Side-chain replacements in a minibinder against a DUF2190 family protein

The target, a DUF2190 family protein from Pseudomonadota: MPQFNAEERQGRTAVFTLKADEKVYEGEIGTIDATGVAVAAKAAAGLKAFGRIEQIDGGSVTMKKGCFKYQNSATDGLTVADIGSDCYIEDSCTVCKTATGKSKAGTVFLIEDSAVWVKF

The starting 93-residue binder: GFKEKFYEMLYEMGLSKKEVKALKKVFKKDKALEKRYIKHMKEAIEEGFFDKEFRKMMKKNLRALLIEMFGYDSNFGFAFGEDELKKKKKKKQ

Computed backbone of the complex, before any changes:
């Protein structure tokens, strides 16, 4: 029986259409709205986080899944007691503990001083 | 199951017997926290994230967890936290 070459992909990147008049930047938390287009990450419900924004090319945004370091909220911060729990989007580069009125960013992977490693 | 491996891995990361015993007490009082940490460690291993840097940071995070939980738990916080502070002050002797 001949071998079968099942090709492998990492499946960690995806390209999304950027919503008209939205501005996003490399390194920010990458989010899409209910219609499936990329929007700026913000403290609002209904967003789906994909990963870190890697590239912006005209009307397209490339996002990468992985574990990335983001800022910890100064007023609603995560602690080591939150490792393995969900964390939430406070702004495009900041995560927080409280879910109310916000969208999930990812899970708390590690706490490094005043920063949070977020696993998307 | 993996719960026993989880505690063995804490020793492998360099936590002391005293630290592991203290963590067992924390997790016995908060089973949800224990379950989350165990799952987190298992996933880190399965996904290939259990390298030297992860072990160093996770050890630091687990030590911070002990300080946080014993500092807020009247049954554990004063005894463990005070002992650790006294050990640090006497290291220079």
């Amino acid at each position: 029986m001949p071998q079968f070459n099942a090709e492998e992909r990492q499946g960690r990147t995806a390209v999304f259409t950027l919503k008209a008049d939205e501005k996003v930047y490399e390194g920010e938390i990458g989010t899409i709205d209910a219609t499936g287009v990329a929007v700026a990450a913000k403290a609002a419900a209904g967003l789906k986080a994909f990963g870190r924004i890697e590239q912006i090319d005209g009307g397209s945004v490339t996002m990468k899944k992985g574990c990335f370091k983001y800022q910890n909220s100064a007023t609603d911060g995560l602690t080591v007691a939150d490792i393995g729990s969900d964390c939430y989007i406070e702004d495009s580069c900041t995560v927080c503990k409280t879910a109310t009125g916000k969208s999930k960013a990812g899970t708390v992977f590690l706490i490094e001083d005043s920063a949070v490693w977020v696993k998307f | 199951g993996f719960k026993e491996k989880f505690y063995e891995m804490l020793y492998e990361m360099g936590l002391s017997k005293k630290e592991v015993k203290a963590l067992k007490k924390v997790f016995k009082k908060d089973k949800a926290l224990e379950k989350r940490y165990i799952k987190h460690m298992k996933e880190a291993i399965e996904e290939g994230f259990f390298d030297k840097e992860f072990r160093k940071m996770m050890k630091k995070n687990l030590r911070a967890l002990l300080i946080e939980m014993f500092g807020y738990d009247s049954n554990f916080g004063f005894a463990f936290g005070e002992d650790e502070l006294k050990k640090k002050k006497k290291k220079k002797q």

The target site combined a short helical stretch, Val80 to Asp82, flanked by Thr79 and Ile83, with strand residues including Gly84, Ser85, Phe109 to Glu112 and Lys119. The binder met it with its third and fourth helices and the loop between them. All structures and binding effects here were predicted and may be mistaken. Each mutant was built on the incumbent, the best design so far, and compared with it. Replaced residues are always the binder's, and their contact partners the target's.

The first mutant combined Arg36 to Leu with Phe54 to Val. Arg36, in the third helix, had lain against Gly84 and Ser85, hydrogen bonding to Ser85 and the Ala81 backbone. Phe54, in the fourth, had covered Phe109 and Leu110. The mutant ranked far lower and gave no reliable complex. Leucine lacks side-chain hydrogen-bond donors and valine offers less surface, so either could have been responsible.

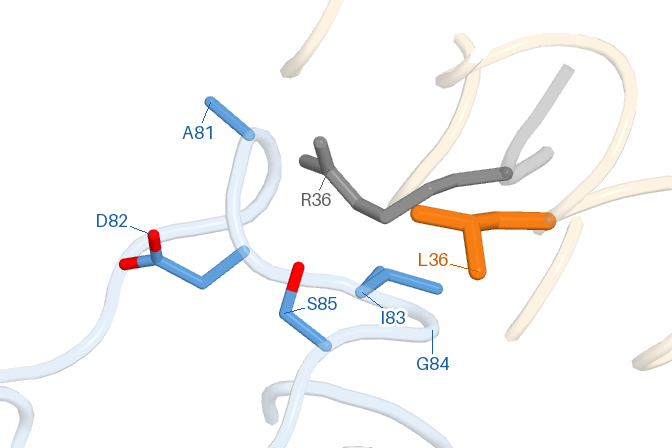
Arg36 to Leu near target Ala81, Gly84 and Ser85, with the old side chain gray, the new one orange and the target blue. Only one of the repeated predictions is pictured each time, with dashes for its possible hydrogen bonds; some don't hold up in repeat predictions, and the text doesn't count them.

Asn61 to Met came with Leu65 to Tyr, both in the fourth helix. Asn61 had nestled among Val80, Ile83 and Ile111, hydrogen bonding to the Ile111 backbone, while Leu65 had touched Val80 and Ala81. This was a much poorer predicted binder, with no dependable placement. Loss of the amide or crowding around Val80 could explain it.

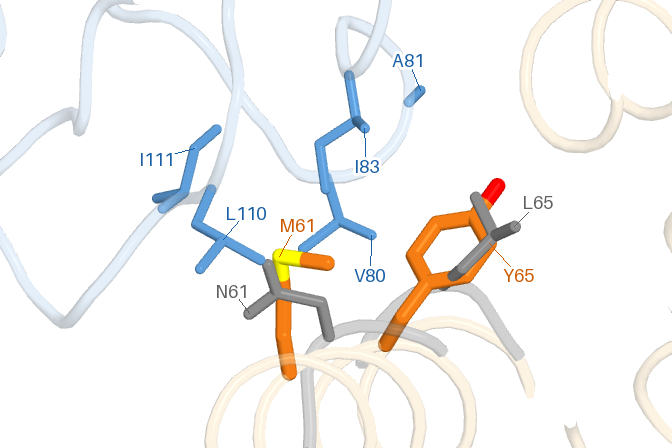
Asn61 to Met and Leu65 to Tyr near target Val80, Ala81, Ile83 and Ile111.

Next, His40 to Phe was paired with Phe54 to Leu. From the third helix, His40 had contacted Ile83, Gly84 and Phe109, hydrogen bonding to the Phe109 backbone; Phe54 had rested on Phe109 and Leu110. The pair was predicted to be very harmful. Both new residues touched Phe109 and Leu110, but the hydrogen bond vanished, as did contacts from binder Arg36, Glu47 and Met58. A ring without nitrogen probably could not do histidine's job.

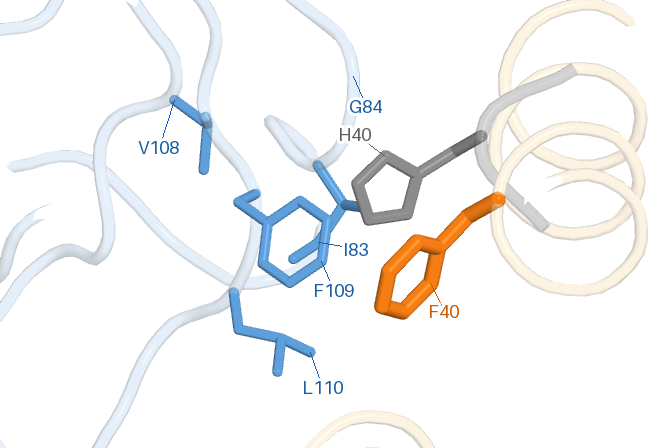
His40 to Phe near target Ile83, Gly84, Phe109 and Leu110.

Arg36 to Lys and Glu47 to Lys altered the residues that had bonded to Ala81 and Ser85 and formed a salt bridge with Lys119, respectively. The ranking fell steeply, and no trustworthy complex emerged. Lysine keeps arginine's charge without its broad hydrogen-bonding group, and at position 47 it may have repelled the target's Lys119.

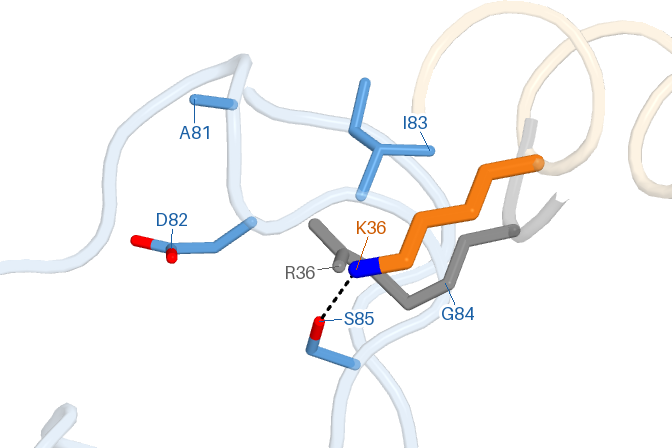
Arg36 to Lys near target Ala81, Gly84 and Ser85.

Phe49 to Leu changed the loop residue lying on Phe109, and Leu65 to Gln changed a neighbor of Val80 and Ala81. This mutant ranked lower. Leu49 still met Phe109, while Gln65 hydrogen bonded to the Val80 backbone but left Ala81. Binder Met57 gained Trp117, and binder Glu68 lost its bond to Thr79. The new hydrogen bond perhaps did not repay the lost nonpolar coverage.

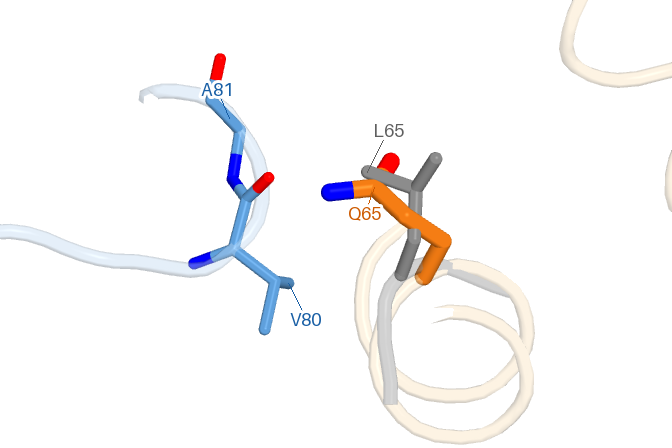
Leu65 to Gln near target Val80 and Ala81.

Leu33 to His, in the third helix, accompanied Arg36 to Lys. Leu33 had rested on Ala81, whose backbone Arg36 had bonded. The result was a far poorer predicted binder that could not be placed with confidence. Disturbing both residues around Ala81 may have loosened this edge of the interface.

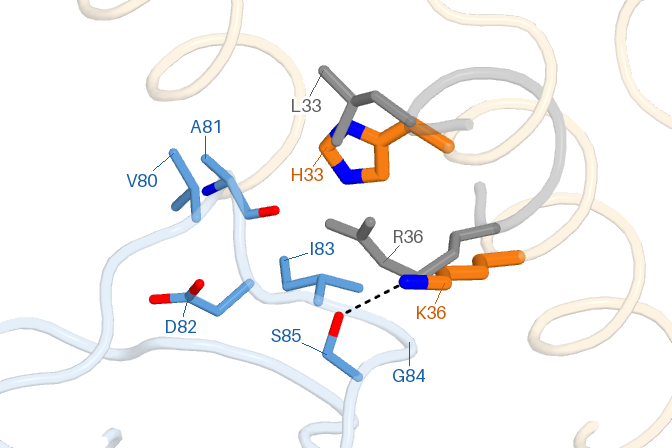
Arg36 to Lys and Leu33 to His near target Ala81, Gly84 and Ser85.

Leu33 to His was then tried with Asn61 to Ala, changing the contact with Ala81 and the bond to the Ile111 backbone. The combination was predicted to be very harmful, and its position on the target was unresolved. Alanine cannot supply that bond, although the histidine may have shared the blame.

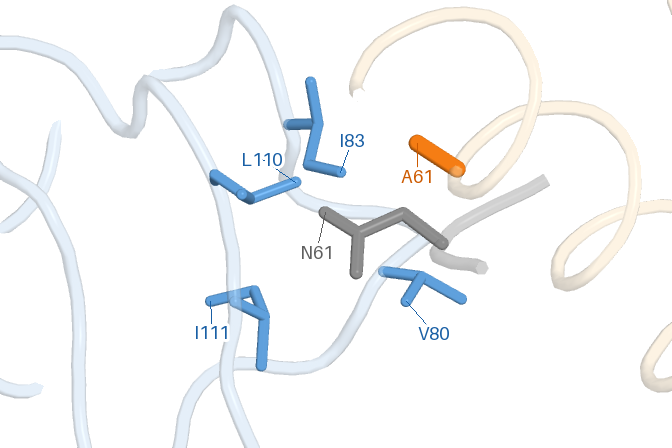
Asn61 to Ala near target Val80, Ile83 and Ile111.

Another mutant carried Leu33 to Gly and Tyr37 to Ile. Leu33 had touched Ala81; Tyr37, a helical turn away, had leaned on Ile83 and hydrogen bonded to the Val80 backbone. It ranked much lower. Gly33 made no lasting contact and Ile37 kept only Ile83, although binder Met57 reached Trp117. Lost packing, the missing hydroxyl and glycine's tendency to weaken helices were all plausible causes.

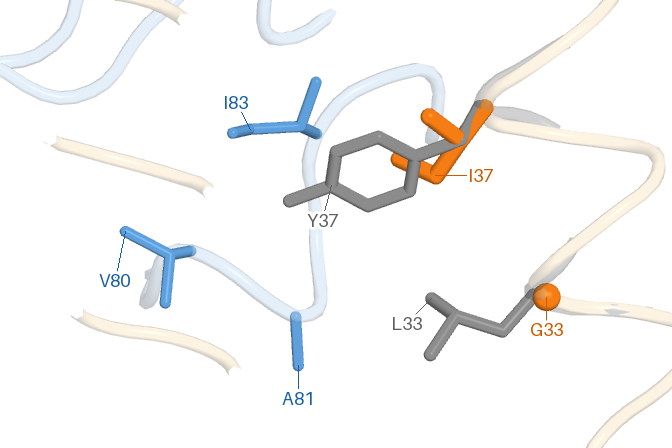
Tyr37 to Ile and Leu33 to Gly near target Val80, Ala81 and Ile83.

Ala44 to Gly, in the third helix, and Phe49 to Asn both replaced residues that had bordered Phe109. They were predicted to be harmful. Gly44 lost the contact and Asn49 retained it, but a small polar side chain was probably a poor cover for the aromatic ring.

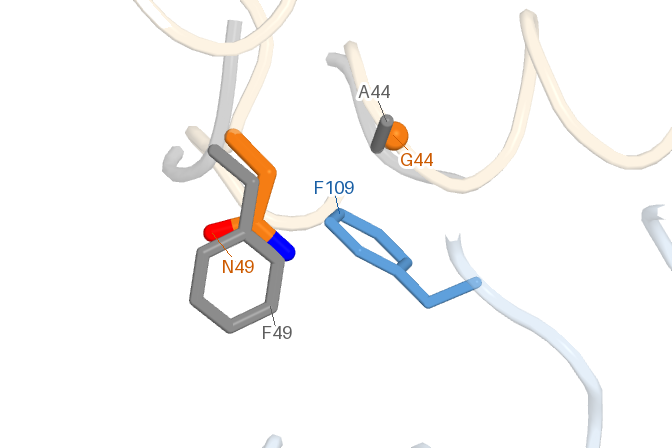
Phe49 to Asn and Ala44 to Gly near target Phe109.

Tyr37 to Ile and Asn61 to Tyr changed the residues bonded to the backbones of Val80 and Ile111. This mutant ranked far below the incumbent and produced no credible complex. Both bonds were presumably forfeited, and tyrosine may have been too bulky at position 61.

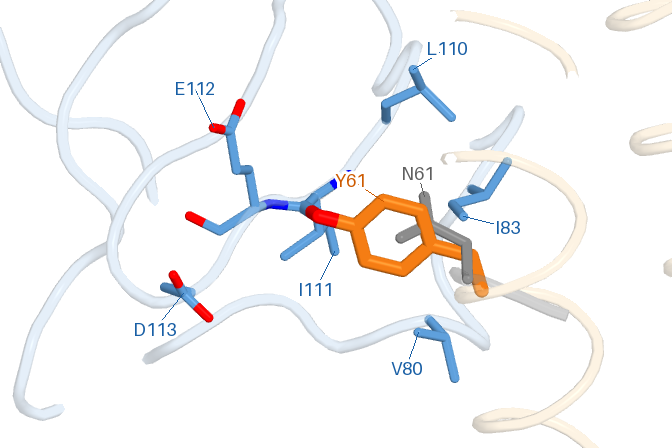
Asn61 to Tyr near target Val80, Ile83 and Ile111.

Tyr37 to Arg was combined with Glu68 to Lys. Tyr37 had engaged Val80 and Ile83, and Glu68, in the fourth helix, had hydrogen bonded to Thr79. Predicted binding was much poorer. Arg37 preserved the tyrosine's contacts, including the bond, while Lys68 moved to Ala81 and binder Leu33 lost that residue. Extra positive charge on a lysine-rich binder may have mattered, but the contacts gave no clear explanation.

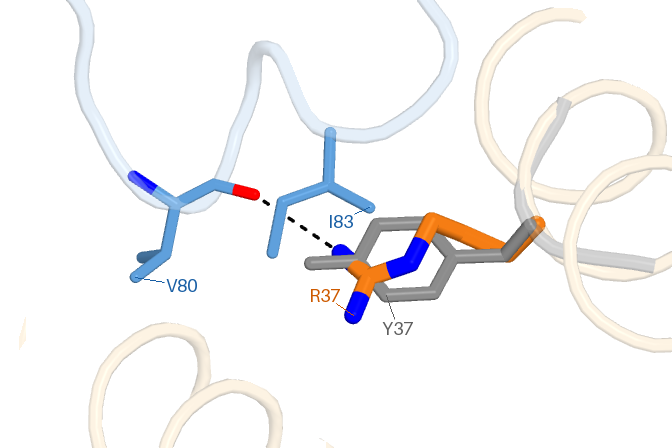
Tyr37 to Arg near target Val80 and Ile83.

Met57 to Tyr, in the fourth helix, came with Glu68 to Thr. Met57 had lain across Leu110 and Glu112, and Glu68 against Thr79. The pair ranked far lower. Tyr57 kept the same partners, whereas Thr68 had none consistently. The ring may have fitted awkwardly, or threonine may have been too short.

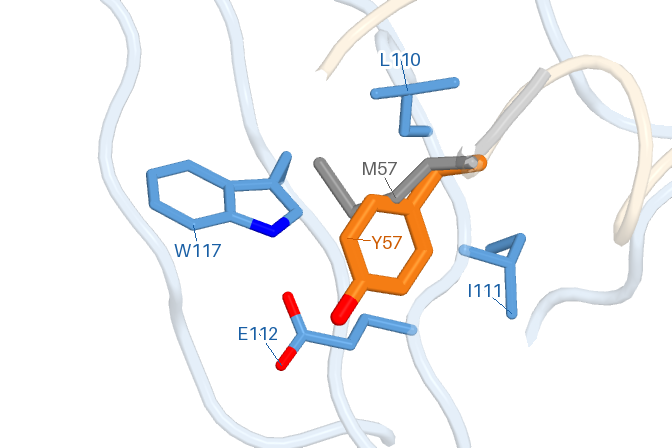
Met57 to Tyr near target Leu110, Glu112 and Trp117.

Glu43 to Gln neutralized a third-helix partner of Lys119, and Asn61 to Ile replaced the amide bonded to Ile111. Together they were predicted to be very harmful. Gln43 disengaged, and Ile61 touched Val80, Ile83 and Leu110 but not Ile111. Nonpolar packing apparently did not make up for the lost polar interactions.

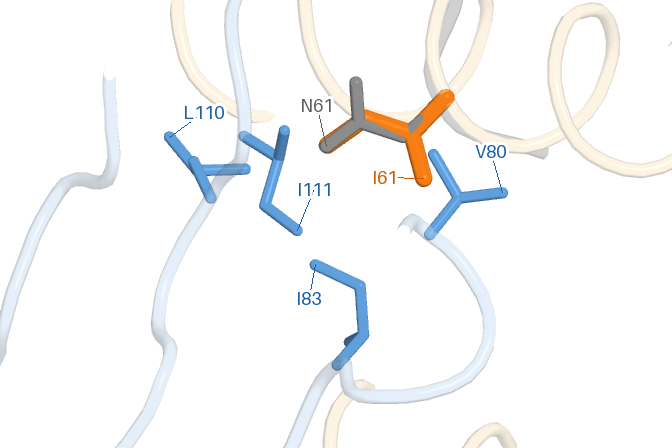
Asn61 to Ile near target Val80, Ile83, Leu110 and Ile111.

Lys25 to Arg, in the second helix, was paired with Phe49 to Met. Lys25 had made no persistent target contact, and Phe49 had touched Phe109. This mutant ranked higher and became the incumbent. Arg25 stayed clear of the target, while Met49 reached Cys67 as well as Phe109. Methionine's flexible reach was the likelier cause, though it was not tested alone. Binder Glu43 lost its salt bridge, suggesting that it was dispensable.

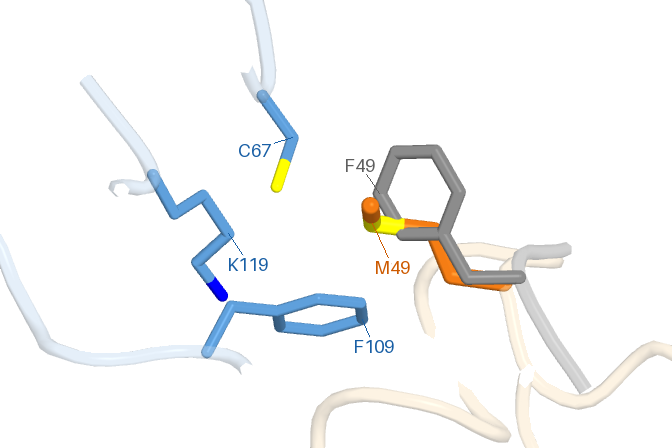
Phe49 to Met near target Cys67, Phe109 and Lys119.

On that background came Met57 to Ile and Glu68 to Leu, where the old residues had touched Leu110 and Glu112 and bonded to Thr79, respectively. The result was a better predicted binder, and both replacements joined the incumbent. Ile57 kept the same partners, and Leu68 only grazed Thr79, Val80 and Ala81. These contacts hardly explained the gain, although aliphatic side chains may have suited the largely nonpolar surface.

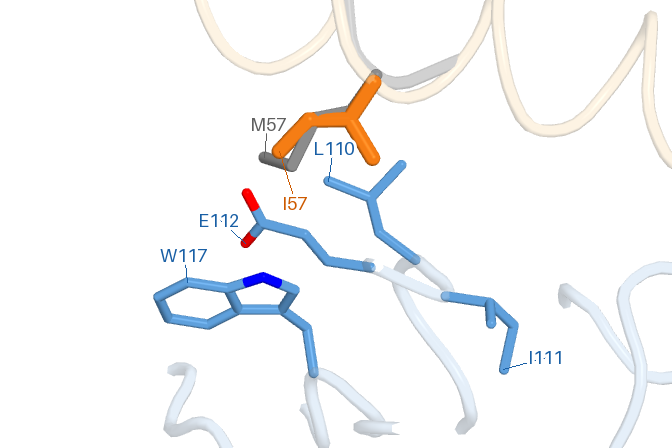
Met57 to Ile near target Leu110, Glu112 and Trp117.

Lys90 to Ala and Lys92 to Asn changed the fifth helix and the tail, where neither lysine had regularly met the target. They were predicted to be harmless, with the ranking about level, and were not retained. The new residues also stayed off the interface, which probably explained the indifference.

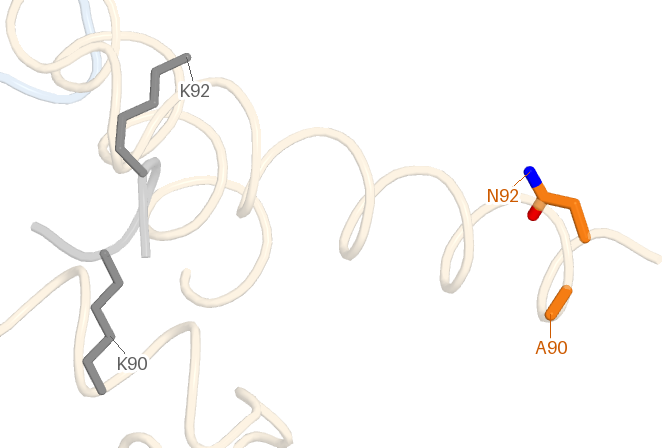
Lys90 to Ala and Lys92 to Asn, with the old binder overlaid on the new pose and no target residue close enough to draw.

Arg36 to Leu was next combined with Phe54 to Leu. In the incumbent, Arg36 had bonded to Ser85 and the backbones of Ala81 and Ile83, and Phe54 had covered Phe109 and Leu110. The mutant ranked much lower. Leu36 merely touched Ile83 and Gly84, Leu54 kept only Leu110, and binder Leu33 and Tyr37 lost their contacts. Binder Glu43 regained Lys119 and binder Leu68 settled on Ala81, but the third helix had probably lost an anchor.

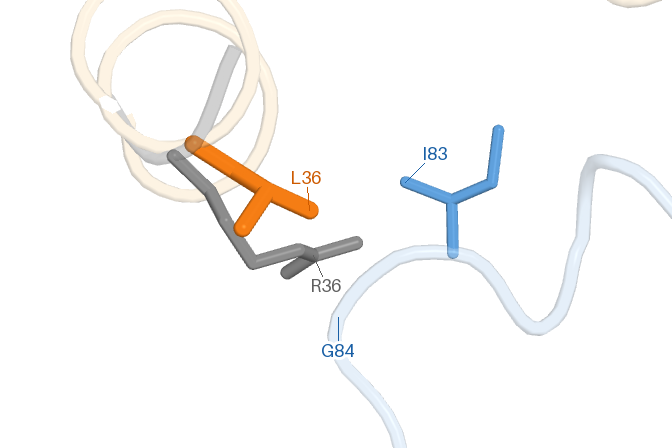
Arg36 to Leu near target Ile83 and Gly84, with the old binder overlaid on the new pose.

Leu33 to Ile and Asn61 to Phe replaced the residue on Ala81 and the one bonded to Ile111. This was a far poorer predicted binder, lacking a convincing placement. The first replacement was conservative, so suspicion fell mainly on the large ring, which could not form that bond.

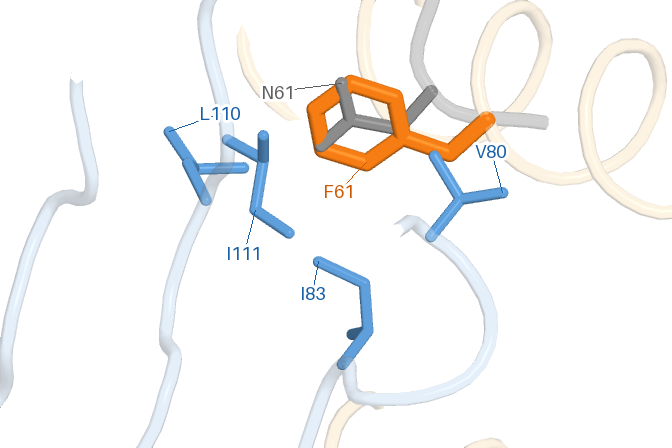
Asn61 to Phe near target Val80, Ile83 and Ile111.

Glu47 to Gln and Asn61 to Ser kept both positions polar, where the old residues had engaged Lys119 and the Ile111 backbone. The ranking dropped sharply. Gln47 traded the salt bridge for a hydrogen bond, Ser61 touched only Val80, and binder Met58 left Leu110. Serine was probably too short, and the lost charge may have added to the cost.

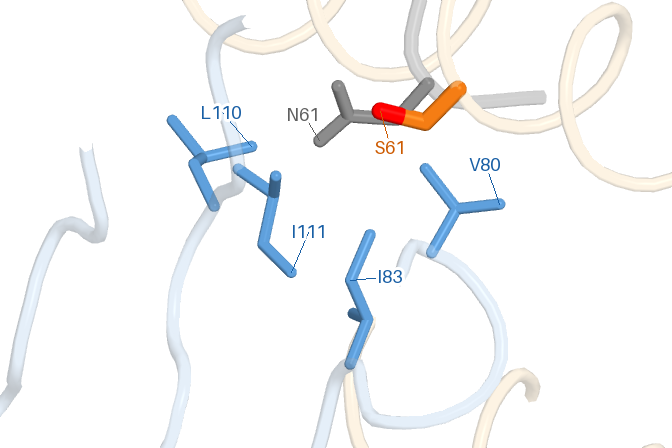
Asn61 to Ser near target Val80, Ile83 and Ile111.

The best design carried Lys25 to Arg, Phe49 to Met, Met57 to Ile and Glu68 to Leu. It ranked above the start, with a confidently predicted interface.

Its sequence: GFKEKFYEMLYEMGLSKKEVKALKRVFKKDKALEKRYIKHMKEAIEEGMFDKEFRKIMKKNLRALLILMFGYDSNFGFAFGEDELKKKKKKKQ

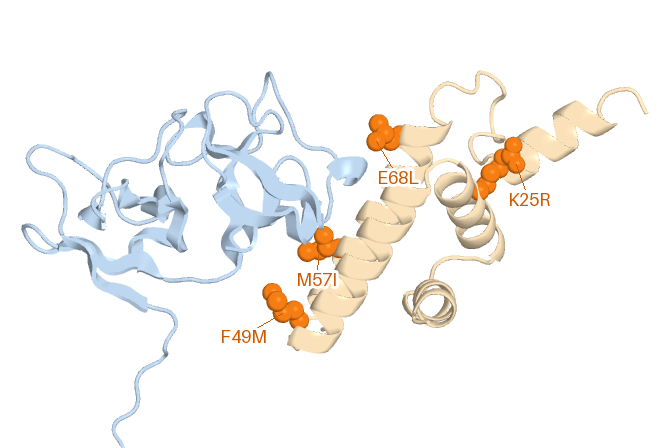
The final complex, with the target pale blue, the binder pale orange and side chains differing from the start as orange spheres.

The predictions favored hydrogen bonds to the target's exposed backbone, surrounded by nonpolar packing. On the binder, that meant Arg36 for Ala81, Ile83 and Ser85, Tyr37 for Val80, His40 for Phe109 and Asn61 for Ile111. Every mutant altering one of these ranked far lower, although each carried a second replacement. Around them, the preferred arrangement had Leu33, Ala64 and Leu65 on the target's Val80 and Ala81 patch, and Ala44, flexible Met49, aromatic Phe54, Ile57 and Met58 over its Phe109 and Leu110 patch. Acidic Glu47 suited the target's Lys119, while binder position 68 accepted leucine and needed no hydrogen bond to Thr79. The predictions argued against glycine in the contacting third helix, against larger, smaller or nonpolar substitutes for Asn61, and against trading backbone hydrogen bonds for hydrophobic bulk.